Interviewer: The target is a translation initiation factor from Roseiconus lacunae, possibly a single domain of it: MASLFAGTEFYIPPSCDLCGKPETDCDCTAEQKAAAEREKQTQAKRLPPEKQTARVRVEKRKGGRKATVVSGLTAEANDLSALLGMLQAVCGTGGTVKAKEDLVELQGDHNDSIREKLKQLGYRVK

The starting nanobody, numbered sequentially along its chain, is: QVQLVESGGGLVQVGGSLRLSCVVSGSIFSISSVGWYRQAPGKRREMVADIPTSGDTKYAGSVKGRFTISRDNAKKTSYLQMNNVKPEDTGVYYCRLALFFAYWGQGTQVTVSS

Modelled complex:
């Protein structure tokens, strides 16, 4: 009996795409598998930052307040919520994602800080 | 450009040890999670180990206790120490660097022989 006998369990297809266990040993629910498939489809639509151009502008708002608006990055190709979180951390302010308009906005004038962070992440910036 | 180059693969006897390296070009290394994946012939690519920037490592059950992932941010390098290797560890090992987008290396072959 050769080494092949010791490893036979590891040659049993099919395996669960989510947990990696054989399907007979998988505890994943139908909802967990559906969620994993949705995430896989979302990730398939992402683009590398190096192939994208972000545009940054400062806009005047009510009461003399300012906002810094990031455009040019589609919600399909980017995780705009995660991007917002990183920009908020750099700026120390609140902000919002307008996903249908492909916009991320931060309170205040943070033009230089936001441009620098976007470049660090690999985006082209205009 | 972000590029990942794996090295350190090769032939190793059952029960032996091997250390894989993944060198990353690009400034985003220190803010990205790093993972090691493997693909055996006829099987899908599976996660082996992952180390986020927080350092809270994760391992596949099949390698826990035998493999150790680490990272050196100054050298932009991740290591996978493979101990007590088994025939089922045979495959191509890929380095993965991820933040919002995932970058993959070309892979390095590990072959476990008896």
């Amino acid at each position: 009996m050769a080494s092949l006998f010791a490893g036979t369990e590891f040659y049993i297809p099919p395996s669960c795409d989510l947990c990696g266990k054989p399907e007979t040993d998988c505890d994943c629910t139908a909802e967990q598998k559906a969620a994993a498939e949705r995430e896989k489809q979302t990730q398939a639509k992402r683009l590398p930052p190096e192939k994208q151009t972000a545009r940054v502008r400062v806009e005047k708002r009510k009461g003399g307040r300012k906002a810094t608006v990031v455009s040019g990055l589609t919600a399909e190709a980017n995780d705009l919520s995660a991007l917002l979180g990183m920009l908020q951390a750099v700026c120390g302010t609140g902000g919002t994602v307008k996903a249908k308009e492909d916009l991320v906005e931060l309170q205040g004038d943070h033009n230089d800080s936001i441009r620098e962070k976007l470049k660090q992440l690999g985006y082209r910036v205009k | 450009q972000v590029q990942l180059v794996e090295s350190g693969g090769g032939l190793v006897q059952v029960g032996g040890s091997l250390r894989l390296s993944c060198v990353v070009s690009g400034s985003i290394f220190s803010i990205s999670s790093v993972g090691w994946y493997r693909q055996a012939p006829g099987k899908r690519r599976e996660m082996v180990a992952d180390i986020p920037t927080s350092g809270d490592t994760k391992y596949a059950g099949s390698v826990k206790g035998r493999f150790t992932i680490s990272r050196d941010n100054a050298k932009k390098t991740s290591y996978l120490q493979m101990n007590n290797v088994k025939p089922e560890d045979t495959g191509v090992y890929y380095c993965r660097l991820a933040l919002f987008f995932a970058y993959w290396g070309q892979g390095t072959q590990v072959t476990v022989s008896s």

Designer: Every structure and binding outcome here comes from a model's prediction, not from measurement.

Interviewer: Round one is F100L, in the binder's CDR3. Phe100 rests against the target's Ala82, Leu83, Met86 and Leu121. What does leucine do?

Designer: It comes out ahead in the prediction and becomes the parent, the design that further mutations build on. Leu100 keeps those contacts, the pose shifts, and the binder's Tyr103 picks up target Pro48. A smaller hydrophobic side chain may settle more comfortably into this nonpolar, helical patch.

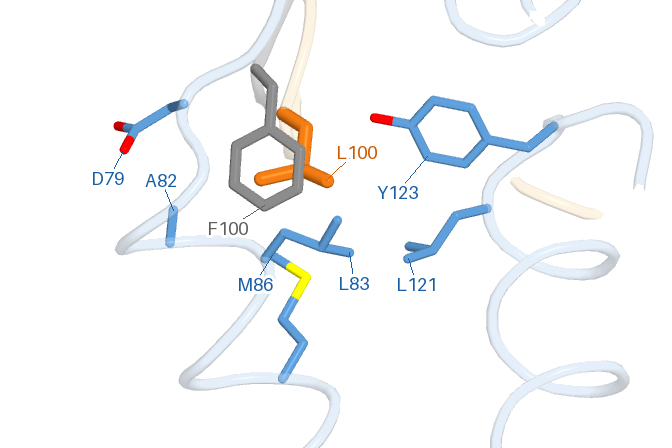
F100L beside target Asp79, Ala82, Leu83, Met86, Leu121 and Tyr123, with the old side chain gray, the new one orange and target residues blue. These views use one predicted model apiece and draw its polar contacts as dashes; a bond that most other predictions lack is treated as absent in the text.

Interviewer: Next is S27G in CDR1, where the serine only grazes target Gln120.

Designer: By the model, that variant is far less likely to bind, and it has no reliable placement on the target. So faint a contact doesn't explain the drop. Glycine's flexibility may unsettle the loop.

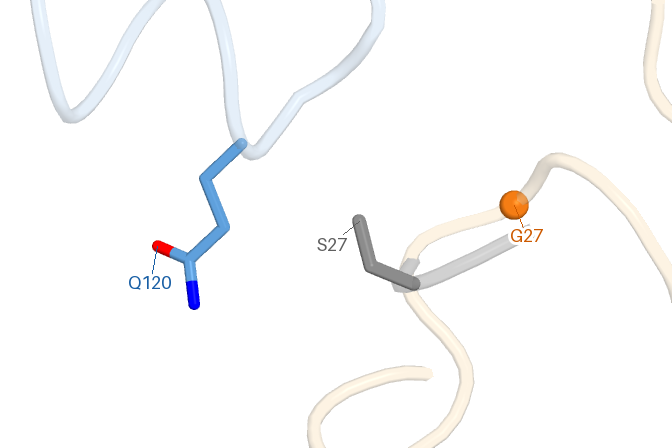
S27G near target Gln120, overlaid on the parent's pose.

Interviewer: What about S27K, L99H and Y103M together? Ser27 skims target Gln120, while in CDR3 Leu99 lies against target Met86 and Leu121, and Tyr103 touches Pro48 and hydrogen-bonds to Glu50.

Designer: They fall far behind in the prediction, with no dependable pose. Histidine brings polarity to a hydrophobic contact, and methionine lacks tyrosine's hydroxyl. Either could hurt, but I can't separate them from each other or from the lysine.

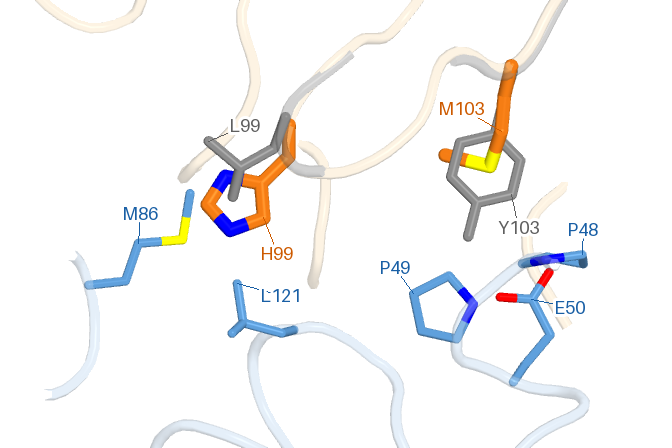
Y103M and L99H with target Pro48, Pro49, Glu50, Met86 and Leu121, overlaid on the parent's pose.

Interviewer: Then F101Y, also in CDR3. Phe101 lies along a target loop made of Arg46, Leu47, Pro48 and Pro49.

Designer: This one is more likely to bind, by the model, and takes over as parent. Tyr101 touches the same residues. Aromatic rings generally sit well against prolines, but both side chains have a ring, so the contacts don't account for the gain.

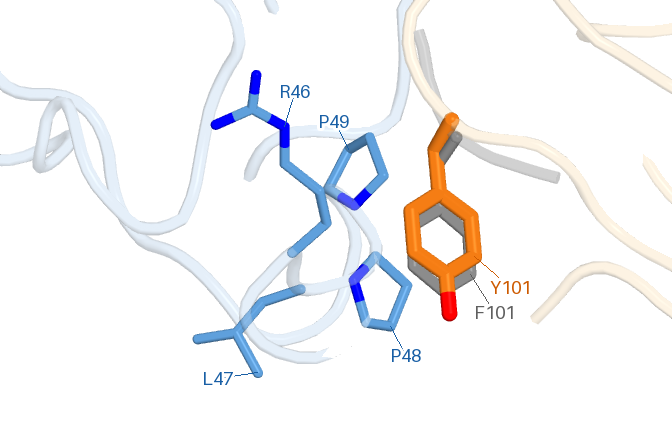
F101Y against target Arg46, Leu47, Pro48 and Pro49.

Interviewer: Now L99D, L100I and Y103E. The two leucines cover the target's patch around Met86 and Leu121, and Tyr103 meets its Pro48 and Glu50.

Designer: The prediction puts that far behind the parent and finds no convincing pose. Aspartate would bring a charge to a greasy surface, and glutamate would face the like-charged Glu50. Those are plausible causes, and they leave isoleucine's own effect unknown.

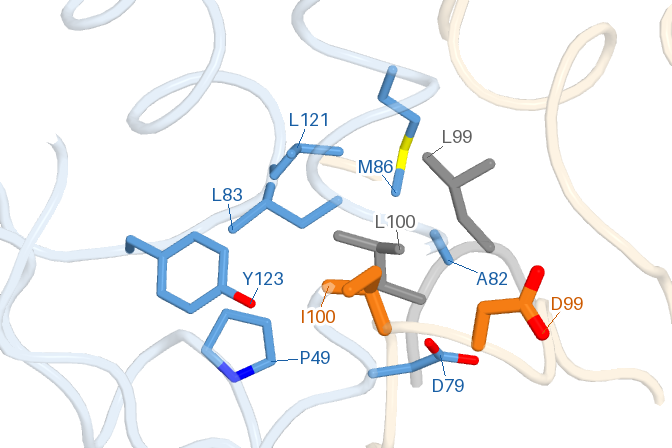
L100I and L99D among target Pro49, Asp79, Ala82, Leu83, Met86, Leu121 and Tyr123.

Interviewer: How do I28L, L99I and L100R fare? Ile28, in CDR1, leans on target Leu121, next to the CDR3 leucines on that same patch.

Designer: Binding becomes much less likely by the model, which can't settle on a pose. I suspect the arginine, since burying a charge among nonpolar residues is costly, though the two subtler swaps could also spoil the fit.

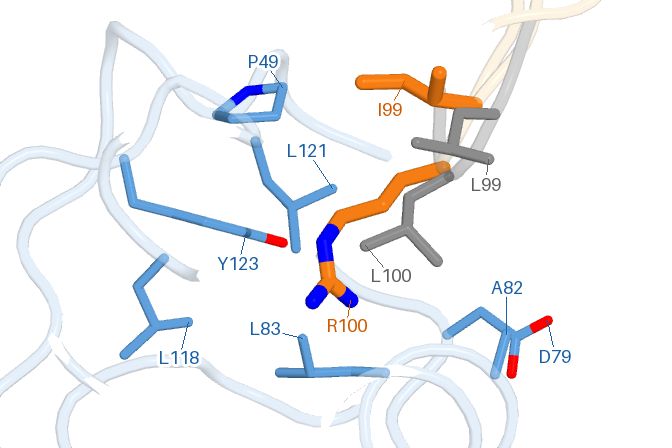
L100R and L99I near target Ala82, Leu83, Leu118, Leu121 and Tyr123, overlaid on the parent's pose.

Interviewer: Take I31T, L100P and Y101D. CDR1's Ile31 touches target Gln120, Leu100 sits on the hydrophobic patch, and Tyr101 lines the target's proline-rich loop.

Designer: That combination lands far behind in the prediction, and its placement is uncertain. Proline constrains the backbone, aspartate removes the ring, and threonine offers less nonpolar surface. Any of these could contribute.

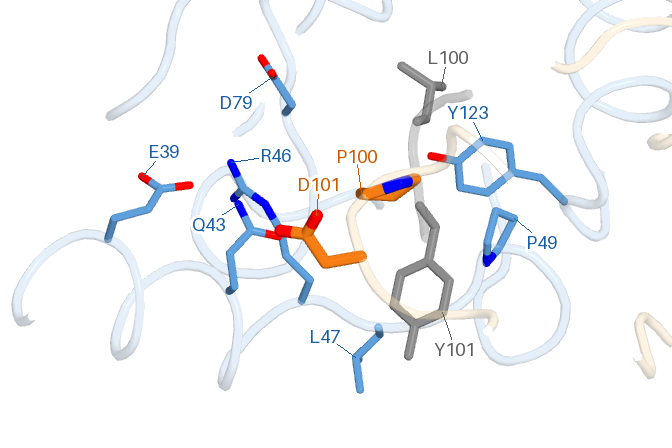
L100P and Y101D near target Gln43, Arg46, Leu47, Pro49, Asp79 and Tyr123, overlaid on the parent's pose.

Interviewer: The same positions now get I31L, L100M and Y101P, again changing the residues that meet target Gln120, the patch and the loop.

Designer: These too are far less likely to bind, by the model, and no trustworthy pose emerges. Leucine and methionine preserve hydrophobic character, so proline is the natural suspect: it removes the ring and may bend CDR3. This round doesn't isolate it, though.

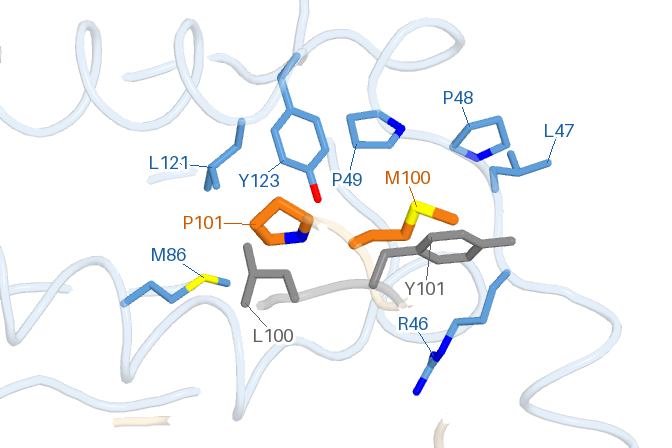
L100M and Y101P with target Arg46, Leu47, Pro48, Pro49, Met86, Leu121 and Tyr123.

Interviewer: And S27R alone? In the current parent, Ser27 makes no consistent contact with the target.

Designer: It comes out about level in the prediction, so the parent stays. Arg27 forms a salt bridge with target Glu116 and lies against Gln120, while the binder's Leu99 loses touch with target Leu121. The gain and loss may cancel, and an exposed salt bridge often adds little.

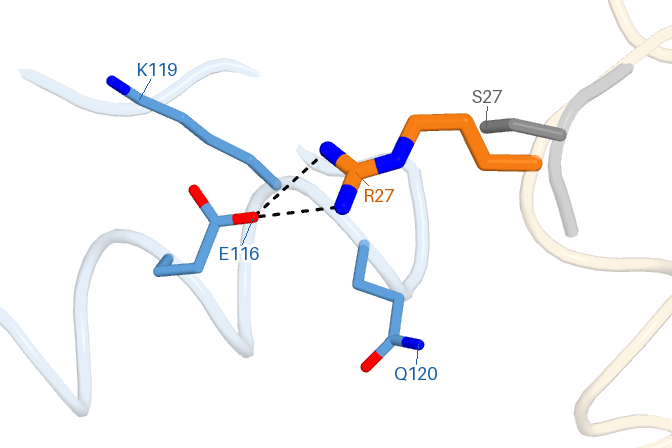
S27R beside target Glu116, Lys119 and Gln120.

Interviewer: Next come I28Q, Y101L and Y103R. Ile28 contacts target Leu121, and the tyrosines span the target loop from Arg46 to Glu50.

Designer: By the model, they make binding much less likely, and the nanobody finds no secure position. Arginine might in principle pair with Glu50, but the variant gives up both rings and makes a hydrophobic contact polar. The combined loss of packing may be too much.

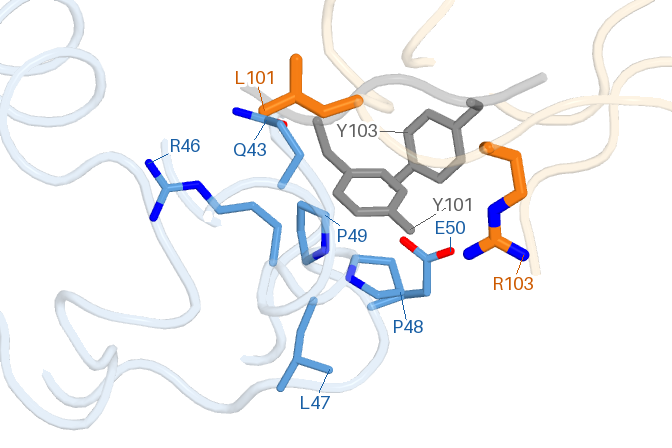
Y101L and Y103R with target Gln43 and Arg46 through Glu50, overlaid on the parent's pose.

Interviewer: What about S27R with I31M and A102V? Ile31 touches target Gln120, whereas Ser27 and CDR3's Ala102 have no regular partner.

Designer: The trio comes out ahead in the prediction, and all of it carries into a new parent. Arg27 again meets target Glu116 and Gln120, Met31 keeps the Gln120 contact, and Val102 just brushes Gln43. The binder's Leu100 gains target Tyr123, while Leu99 lets go of Leu121. Since S27R alone makes little difference, the benefit probably needs Met31, Val102 or both, perhaps through a snugger fit.

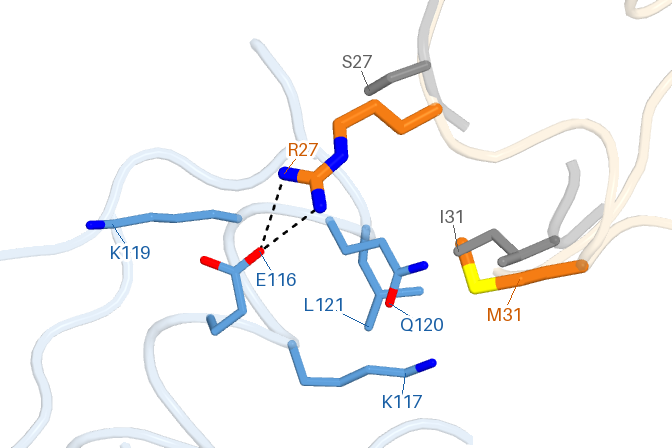
I31M and S27R beside target Glu116, Lys117, Lys119, Gln120 and Leu121.

Interviewer: Then Y101H, replacing the tyrosine that runs along target Arg46 through Pro49.

Designer: Histidine falls far behind in the prediction. It still touches Leu47 and Pro48 but loses Arg46 and Pro49. Its smaller, more polar ring seems unable to cover this stretch of the target.

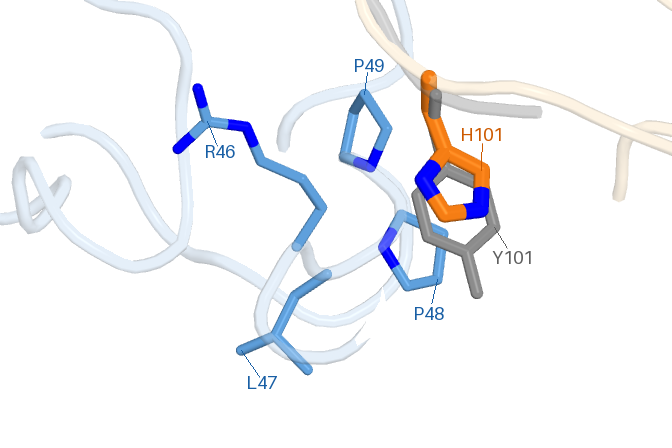
Y101H against target Arg46, Leu47, Pro48 and Pro49.

Interviewer: Consider R27S, M31I and T53D. Arg27 pairs with target Glu116, both it and Met31 touch Gln120, and Thr53 in CDR2 has no stable contact.

Designer: That design is less likely to bind than the parent, by the model. The salt bridge goes, Ser27 only skims Gln120, and Ile31 still rests on it. The binder's Leu99 regains target Leu121, and Asp53 finds no steady partner. The CDR1 reversions are the likelier cause, although the aspartate could act indirectly.

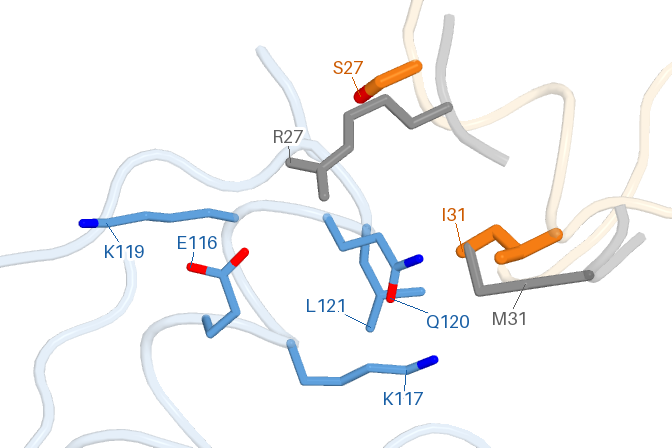
M31I and R27S with target Glu116, Lys117, Lys119, Gln120 and Leu121.

Interviewer: What does Y101F do on this parent, where Tyr101 still covers target Arg46 through Pro49?

Designer: The prediction is essentially unchanged, and tyrosine stays. Phe101 keeps the same contacts, though the binder's framework Arg44 loses a hydrogen bond to the backbone of target Cys16. Tyrosine's earlier advantage doesn't reappear here, which suggests that the large ring matters more than the hydroxyl.

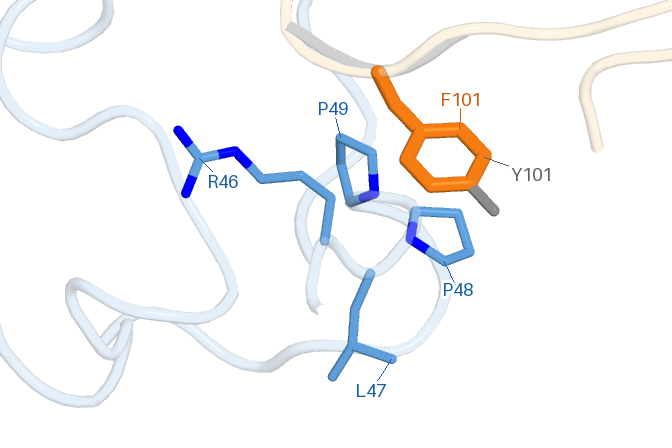
Y101F along target Arg46, Leu47, Pro48 and Pro49.

Interviewer: Now R27S and M31I come with A98K. Arg27 and Met31 hold the target's Glu116 and Gln120 region, and Ala98 in CDR3 has no lasting contact.

Designer: The variant ends up behind in the prediction. Again the salt bridge disappears and Leu99 recovers target Leu121, while Lys98 engages nothing consistently. Seeing a drop with two different accompanying mutations strengthens the case for Arg27 and Met31 as a pair, without dividing the credit.

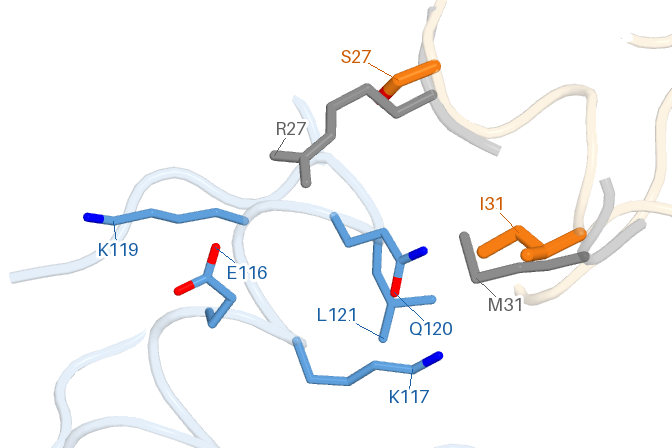
M31I and R27S near target Glu116, Lys117, Lys119, Gln120 and Leu121.

Interviewer: How about I28Y, where the isoleucine sits against target Leu121?

Designer: It is far less likely to bind, by the model. Tyr28 touches Leu121 and reaches Gly122, but the binder's Arg27 trades its Glu116 salt bridge for a hydrogen bond to the backbone of target Lys119. Farther away, Arg44 loses its bond to target Cys16, and Tyr103 stops packing against Glu50. The bulky ring probably pushes the whole nanobody out of register.

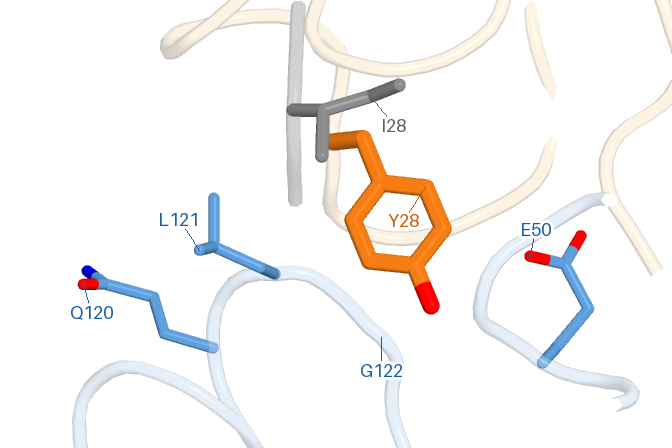
I28Y with target Glu50, Gln120, Leu121 and Gly122.

Interviewer: And R27H? The arginine pairs with target Glu116 and lies along Gln120.

Designer: It comes out behind in the prediction. His27 still touches Gln120 and hydrogen-bonds to its backbone, but the salt bridge is gone, as is the bond from the binder's Arg44 to target Cys16. Shorter and mostly neutral, histidine apparently can't stand in for arginine on this parent.

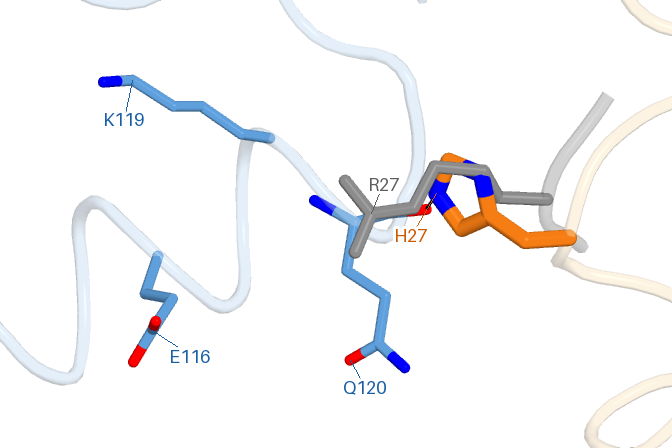
R27H beside target Glu116, Lys119 and Gln120.

Interviewer: Which design is best overall?

Designer: The parent from round eleven, carrying S27R, I31M, F100L, F101Y and A102V. It comes out far ahead of the start in the prediction, with a confidently modelled interface: QVQLVESGGGLVQVGGSLRLSCVVSGRIFSMSSVGWYRQAPGKRREMVADIPTSGDTKYAGSVKGRFTISRDNAKKTSYLQMNNVKPEDTGVYYCRLALLYVYWGQGTQVTVSS

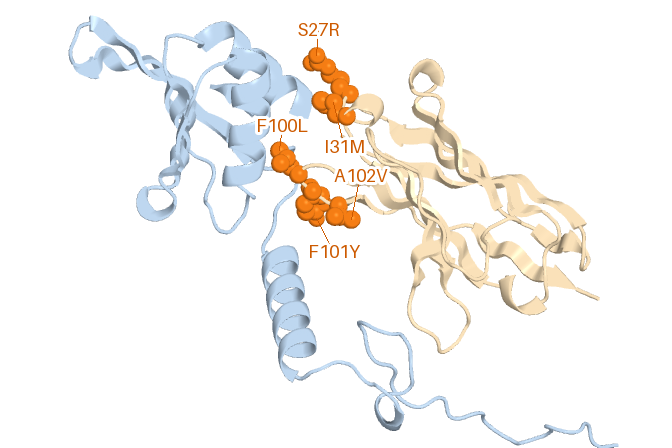
The whole final complex, with the target pale blue, the binder pale orange and side chains that differ from the start as orange spheres.

Interviewer: What does this target want from a binder?

Designer: The predictions favor aliphatic side chains on its helical patch: the binder's Leu100 against Ala82, Leu83, Met86, Leu121 and Tyr123, flanked by Leu99 on Met86 and a compact Ile28 on Leu121. Along the target's loop from Arg46 to Pro49, they favor tyrosine or phenylalanine at binder position 101, with Tyr103 reaching Pro48 and Glu50.

At the edge, Arg27 and Met31 are favored together against the target's Glu116 and Gln120, in a design that also carries Val102. Framework Arg44 adds a salt bridge to target Asp17 and a bond to the Cys16 backbone, though no round mutates it.

The predictions argue against glycine or histidine at binder position 27, a bulky ring at 28 and histidine at 101. They also disfavor charges or prolines at 99 through 101 and replacing Tyr103, though that evidence comes only from combined mutations.